# Fitting a helical minibinder to an EthD domain-containing protein

The site on this target, an EthD domain-containing protein from Actinomycetes, posed a problem of mixed chemistry. Much of it is a helical surface of small and nonpolar side chains, but long, charged arginines stand right beside them. A binder had to cover the greasy stretch while somehow accommodating those charges.

The target sequence: MYKLLFCLRRRPELTRAEFLERWHGRHADIARRGAQAIGAVRYVQNHTVDDPINAALQASRGGPEAYDGVVELWFESLDALGGTFTEPDARRAIAALVADEPTFIDVERSPIFVTEAHPMWDFSE

The starting design, a 63-residue minibinder: MKEGITVEEFLEVLSELPKEITMEEFLEILNYYRQLIIKKMNGEITSEQFNKAEKAFMAVVDR

Backbone model:
Amino acid sequence: MYKLLFCLRRRPELTRAEFLERWHGRHADIARRGAQAIGAVRYVQNHTVDDPINAALQASRGGPEAYDGVVELWFESLDALGGTFTEPDARRAIAALVADEPTFIDVERSPIFVTEAHPMWDFSE
Amino acid sequence: MKEGITVEEFLEVLSELPKEITMEEFLEILNYYRQLIIKKMNGEITSEQFNKAEKAFMAVVDR
């Protein structure tokens, strides 16, 4: 299983609440259509929690600020990536997704990349 | 420091595209279109300039 990860930092003029409402609200429908158009089988929004644990984790390693959230798009294969790109409706959905992102995402500070998932251990039982 | 693509440069890029474009070409023009959205948001181009670019871009998308 492959995951495209989009690690989001919000536009500086938005509060965390404004960003989350835009992302989870109005953007969600655009994202659903775009994700289907590029061939994803699953879409997940990971909302970075507003909790002091994140500042402690950052300080423990002297690292950069946490992202405001992480998008996961799941693909069955690298060949599935791009989906039905040859269809005009798919290109429109992808274009709409890319056009909406800069309205609430600081795209220059938000890395996007594909990973291959390698399950290791499951400690749930 | 890179100034990014102008509307006129974008229109020229679109006019030179083949009838059937590749995924790589599509991603490239998406990046240029995104740059123009940001320029419009920042007041660097007018709504009229952006609308001209958007119309040309959508004609390629709809092929």

All structures and binding outcomes here were computed from modelled interfaces, and none was measured.

At the start, the binder's second helix lay along the target from Gly82 and Phe85, past Ala95 and Ala99, to Pro102 and Thr103. The binder's third helix and C-terminus met the target's Arg91, Arg92 and Ala95. Each round mutated the template, meaning the best design so far, and was judged against it.

## Round 1: Met23Lys

As a result of Met23Lys, predicted affinity held about steady. The binder's Met23, early in helix 2, had rested against the target's Gly82 and Phe85. Lysine kept the Phe85 contact, lost the one with Gly82 and made a hydrogen bond to the backbone of the target's Leu81. Its hydrocarbon stem can stand in for part of a methionine, and the new bond may have offset the lost packing. The template kept methionine.

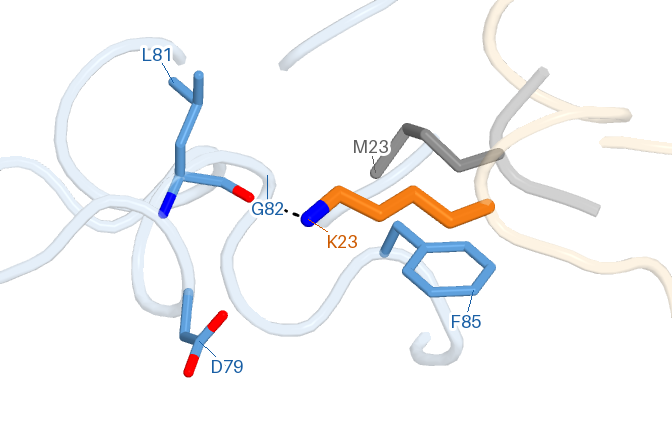
Met23Lys near the target's Leu81, Gly82 and Phe85, with the old side chain in gray, the new one in orange and target residues in blue. These views use one predicted model apiece and draw its polar contacts as dashes; the text goes by what most predictions agree on, which may be fewer bonds.

## Round 2: Thr22Ile/Arg34Thr

After Thr22Ile/Arg34Thr, the computed affinity was essentially the same. In the binder's loop before helix 2, threonine and isoleucine alike only grazed the target's Phe85. On helix 2, Arg34 had brushed the target's Val98, Pro102 and Val107, whereas the shorter threonine settled against Pro102. Both positions seemed peripheral, and neither mutation was kept.

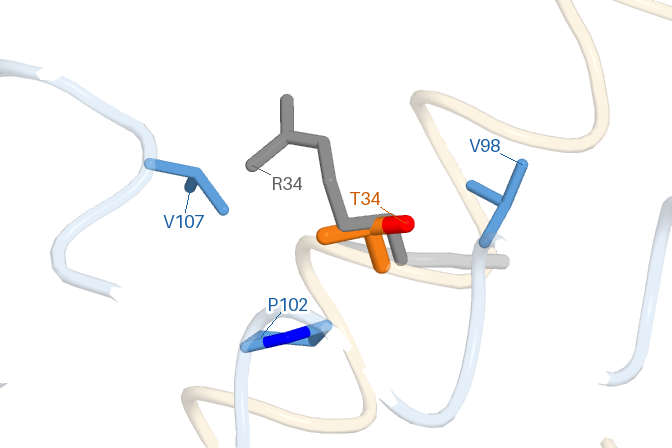
Arg34Thr beside the target's Val98, Pro102 and Val107.

## Round 3: Arg34Lys/Asp62Pro

The model suggested that Arg34Lys/Asp62Pro left affinity far lower than before. Lys34 lay against the target's Pro102. At the end of helix 3, Asp62 had formed a salt bridge with the target's Arg92, but proline merely skimmed Pro88 and Arg92. The backbone hydrogen bonds from the binder's Val61 and Arg63 to the target's Arg91 also vanished.

New packing by the binder's Ile21, Tyr33 and Ile37, against the target's Arg91, Ala99 and Pro102 respectively, did not compensate. Proline removes the charge and constrains the backbone, making it the likelier culprit, though it was not tested alone. The pair was dropped.

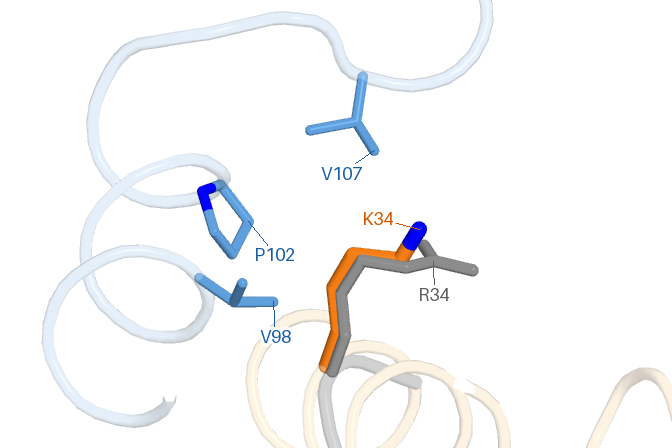
Arg34Lys with the target's Val98, Pro102 and Val107.

## Round 4: Thr22Ser/Leu30Asp

The Thr22Ser/Leu30Asp variant probably bound much worse, according to the prediction, and was discarded. Ser22 stayed at the fringe of the target's Phe85, as threonine had. Leu30, in the middle of helix 2, had covered the target's Ala95 and Val98; aspartate reached only Val98, and the binder's Met23 slipped off the target's Gly82. A carboxylate is costly to strip of water when only methyl groups await it, which plausibly explains the loss, although a share for serine cannot be excluded.

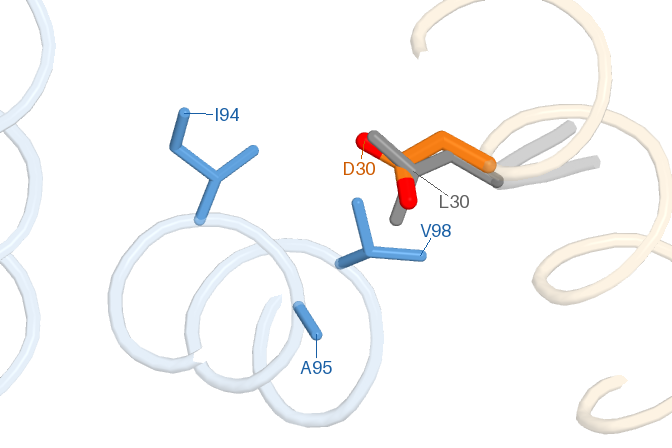
Leu30Asp facing the target's Ile94, Ala95 and Val98.

## Round 5: Ile21Tyr

With Ile21Tyr, the expected affinity held roughly level. The binder's Ile21, in the loop before helix 2, had made only glancing contact with the target's Phe85. Tyrosine leaned against the target's Arg91 and hydrogen-bonded to it. An aromatic ring with a hydroxyl is a reasonable partner for arginine, yet these contacts brought no evident gain, and isoleucine stayed.

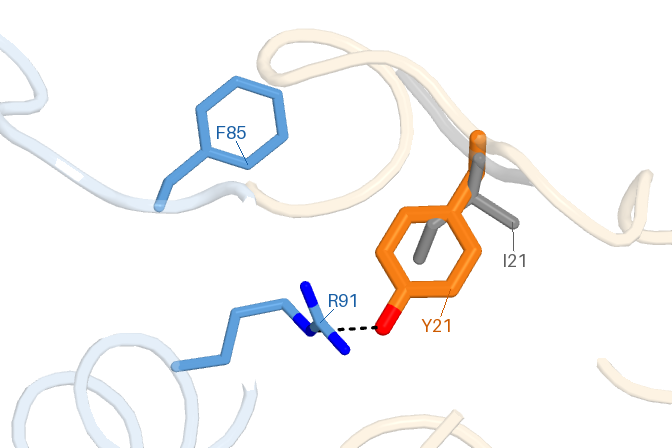
Ile21Tyr near the target's Phe85 and Arg91.

## Round 6: Asp62Tyr

After Asp62Tyr, the modelled affinity was far lower. The binder's new ring lay against the target's Arg92, but the salt bridge was gone. Since this mutation came alone, it showed that position 62 mattered and suggested that packing was a poor substitute for charge pairing there. Aspartate was retained.

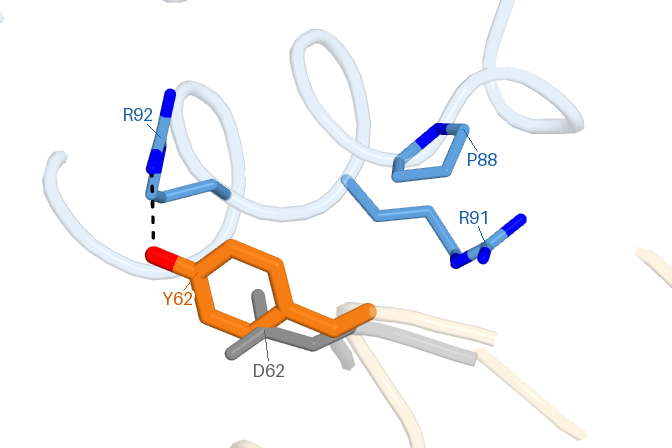
Asp62Tyr beside the target's Pro88, Arg91 and Arg92.

## Round 7: Val60Ile

The model suggested that Val60Ile left affinity about where it was. On the binder's helix 3, either side chain came only marginally within reach of the target's Arg91. The added carbon apparently had nothing useful to cover, and the template was unchanged.

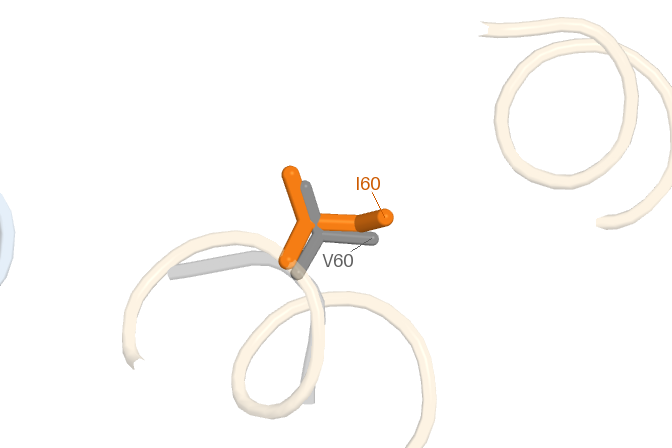
Val60Ile, with no target residue close enough to be drawn.

## Round 8: Met23Thr/Ile38Phe

The Met23Thr/Ile38Phe variant was predicted to bind worse. On helix 2, the short Thr23 kept the target's Phe85 but no longer reached Gly82, while Phe38 met the target's Glu108 instead of Pro102, where isoleucine had sat.

The binder's Ile21 gained packing and a backbone hydrogen bond with the target's Arg91, and Ile37 picked up the target's Val98. However, the binder's Val61 and Arg63 lost their backbone bonds to Arg91. Such scattered changes suggested that the binder had shifted, with no way to tell which mutation was responsible. Neither was carried forward.

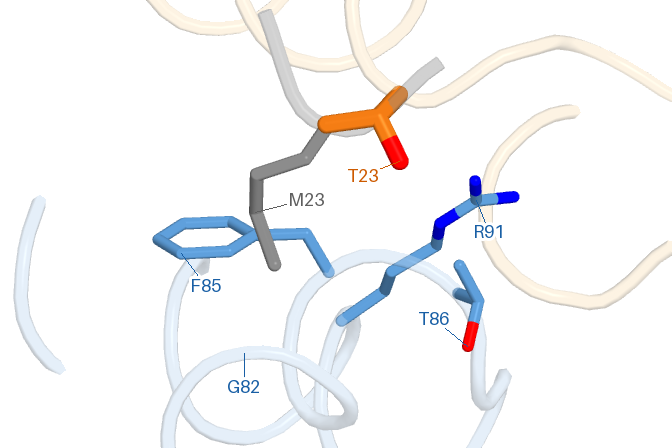
Met23Thr among the target's Gly82, Phe85, Thr86 and Arg91.

## Round 9: Ile37His

As a result of Ile37His, predicted affinity decreased. Both side chains sat on the target's Ala99 from helix 2, so the contacts alone did not explain the drop. A flat, polar imidazole may simply be a poorer cover for an alanine methyl than isoleucine, which remained in the template.

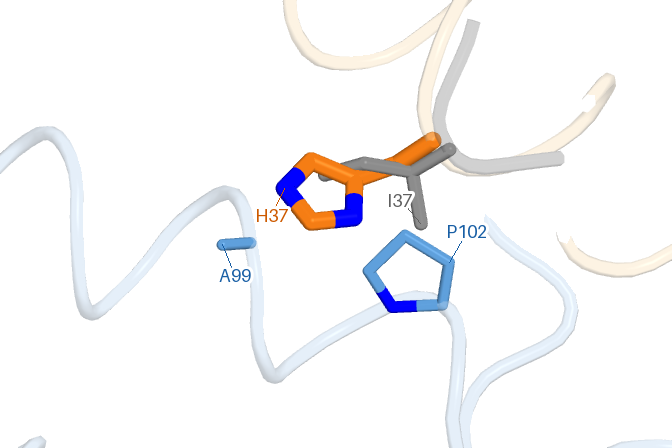
Ile37His opposite the target's Ala99 and Pro102.

## Round 10: Met41Phe/Asp62Glu

After Met41Phe/Asp62Glu, the computed affinity was lower. Met41, late in helix 2, had lain across the target's Pro102 and Thr103; phenylalanine gave these up for the target's Arg11. The binder's Glu62 preserved the salt bridge with the target's Arg92 and packed against it too. That made the rigid ring at position 41 the more natural suspect, but glutamate's extra length could also have cost something. Both were set aside.

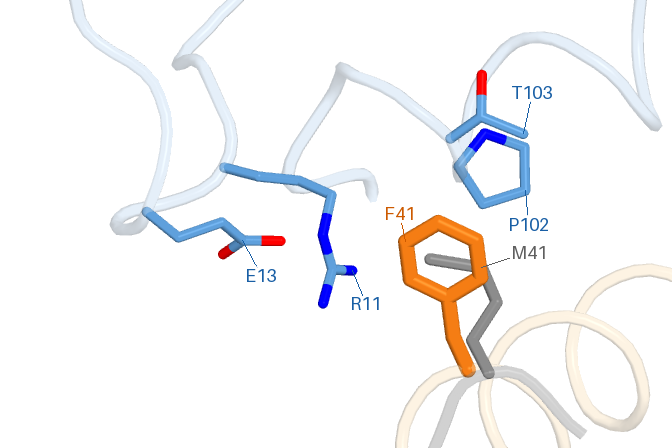
Met41Phe near the target's Arg11, Pro102 and Thr103.

## Round 11: Met23Leu

The model suggested that Met23Leu left affinity higher than before. The binder's leucine touched the target's Gly82 and Phe85, just as methionine had, so no new partner accounted for the gain. Leucine has fewer rotatable bonds to immobilize, and its branched tip may fit more snugly beside a glycine and an aromatic ring. This variant became the template.

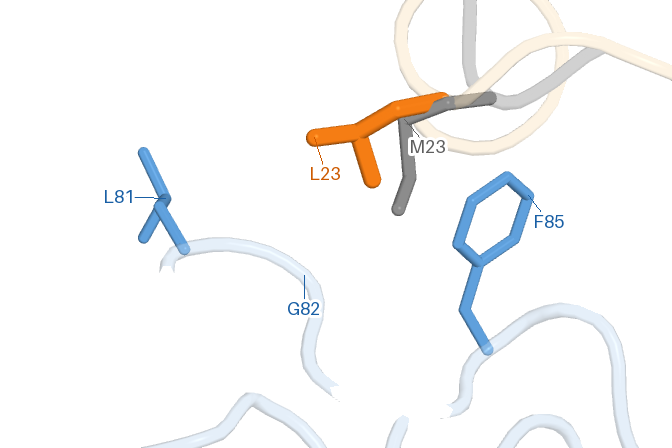
Met23Leu against the target's Leu81, Gly82 and Phe85.

## Round 12: Ile37Val

The Ile37Val variant probably bound worse, going by the model, and was not kept. The binder's valine still met the target's Ala99, but with a carbon fewer it presumably covered less surface. Taken with histidine in round 9, this suggested that position 37 needed both aliphatic character and sufficient reach.

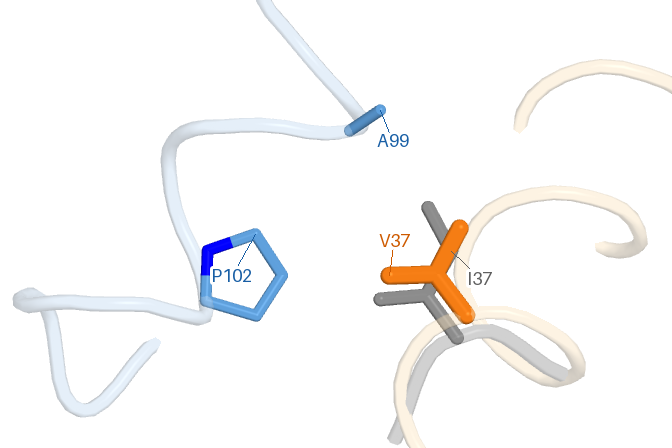
Ile37Val facing the target's Ala99 and Pro102.

## Round 13: Asp62Phe

As a result of Asp62Phe, predicted affinity fell sharply. Like tyrosine before it, the binder's phenylalanine rested on the target's Arg92 at the expense of the salt bridge. Rings with and without a hydroxyl had now fared similarly, strengthening the inference that the missing negative charge was the problem. Asp62 stayed.

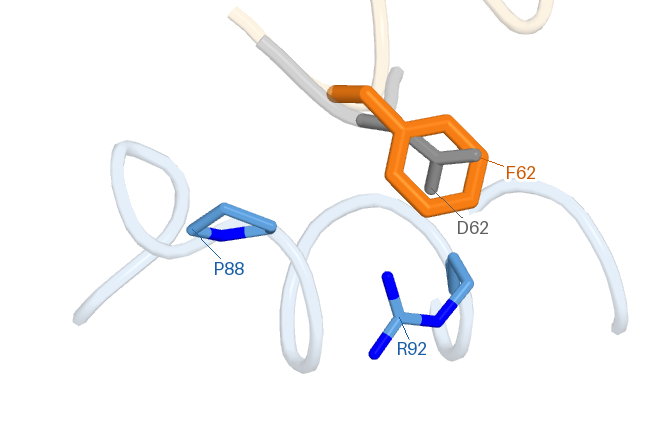
Asp62Phe beside the target's Pro88 and Arg92.

## Round 14: Val61Ala

After Val61Ala, the expected affinity was much lower. The binder's Val61, on helix 3, had nestled against the target's Arg91 and Arg92 while its backbone hydrogen-bonded to Arg91. Alanine kept that bond but lost the packing, which pointed to the side chain itself as important. An arginine has a hydrocarbon stem as well as a charged tip, and valine likely made use of that surface. The mutation was rejected.

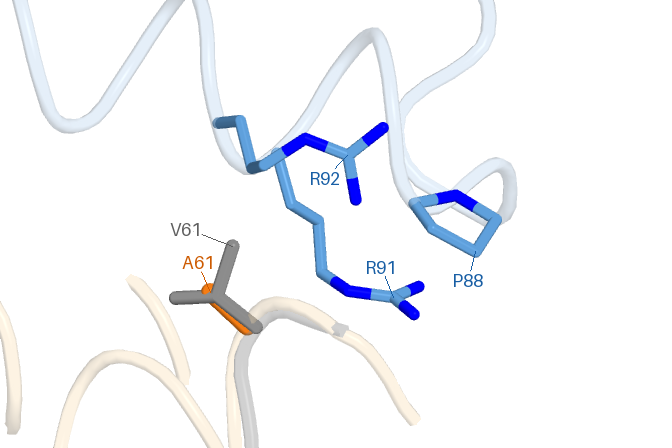
Val61Ala near the target's Pro88, Arg91 and Arg92.

## Round 15: Phe10Met/Lys19Glu

The model suggested that Phe10Met/Lys19Glu raised affinity. Neither binder position, 10 in helix 1 or 19 in the following loop, touched the target consistently before or after. The binder's Tyr33 did gain contact with the target's Ala99, but that had also happened in round 3 and was hardly a full explanation. Altered internal packing or a more negative charge facing an arginine-bearing site might have helped, and the two mutations could not be separated. Both joined Leu23 in the template.

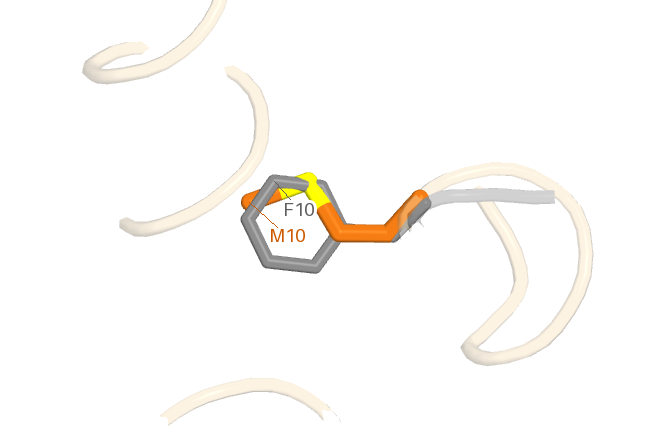
Phe10Met, which has no target residue near enough to be shown.

## Round 16: Phe26Asp/Arg34Phe

The Phe26Asp/Arg34Phe variant was predicted to bind far worse and was discarded. In the template's helix 2, Phe26 sat among the target's Phe85, Arg91 and Ile94, and Arg34 by now rested against the target's Val107. The variant could not be placed reliably on the target, so its contacts were unknown. Replacing a large ring with a small charge in a mostly nonpolar niche was the likelier cause, though Phe34 may have contributed.

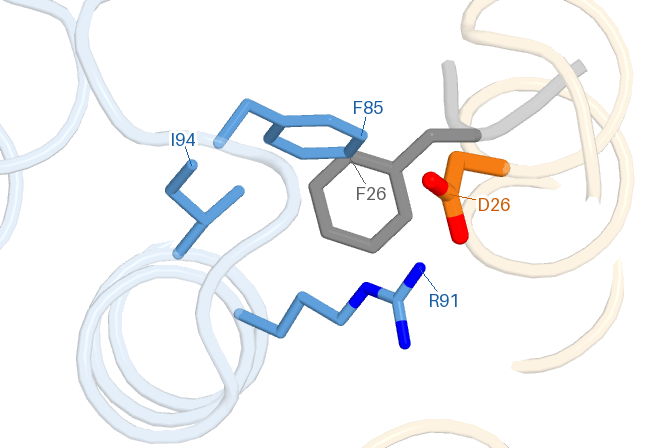
Phe26Asp with the target's Phe85, Arg91 and Ile94.

## Round 17: Ile21His

As a result of Ile21His, computed affinity decreased. The binder's histidine exchanged isoleucine's faint touch on the target's Phe85 for a hydrogen bond to the target's Arg91. Meanwhile the binder's Val60 gained a backbone bond to that arginine, and Arg63 lost its own. Histidine may have disturbed the arrangement around Arg91 without supplying the packing that tyrosine had offered in round 5. Isoleucine was kept.

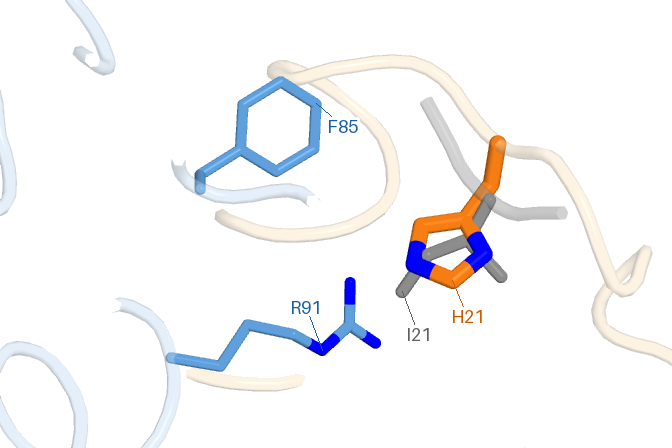
Ile21His near the target's Phe85 and Arg91.

## The resulting design

The best design was the template from round 15, carrying Phe10Met/Lys19Glu/Met23Leu. It was predicted to bind far better than the starting design, and its interface was modelled with confidence.

Its sequence: MKEGITVEEMLEVLSELPEEITLEEFLEILNYYRQLIIKKMNGEITSEQFNKAEKAFMAVVDR

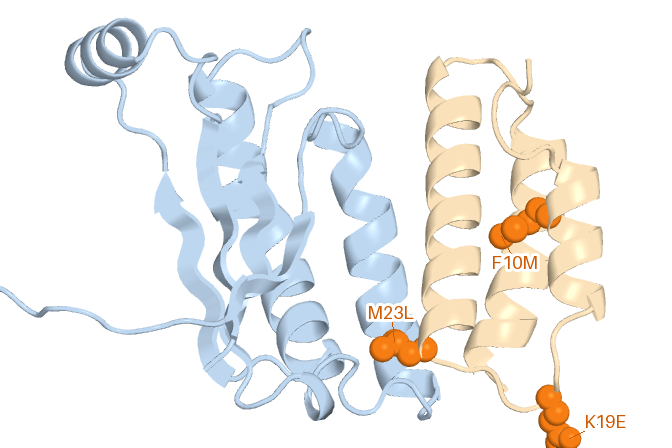
The final complex, with the target in pale blue, the binder in pale orange and side chains that differ from the start as orange spheres.

## What the target wants from a binder

The predictions favored a nonpolar face along the binder's helix 2. Leucine did best at position 23, over the target's Gly82 and Phe85, and isoleucine did best at 37, over Ala99. Binder residues Phe26 and Leu30 covered the target's Phe85, Ile94, Ala95 and Val98, while Ile38 and Met41 covered Pro102. These four were changed only in paired mutations, but the results argued against aspartate at 26 or 30 and, more tentatively, phenylalanine at 38 or 41. The binder's Tyr33 and Phe57 also contacted the target's alanines but were never varied.

At the target's Arg91 and Arg92, the predictions favored valine's bulk at binder position 61, aspartate's charge at 62, and backbone hydrogen bonds from 61 and 63 to Arg91. Alanine at 61, aromatic rings at 62 and probably proline at 62 were the substitutions to avoid. Binder positions 22, 34 and 60 looked more forgiving, a new hydrogen bond from 21 earned no predicted gain, and Met10 with Glu19 helped as a pair for uncertain reasons. Overall, the models favored well-fitted hydrophobic side chains over the target's nonpolar stretch, with a carboxylate placed to meet Arg92.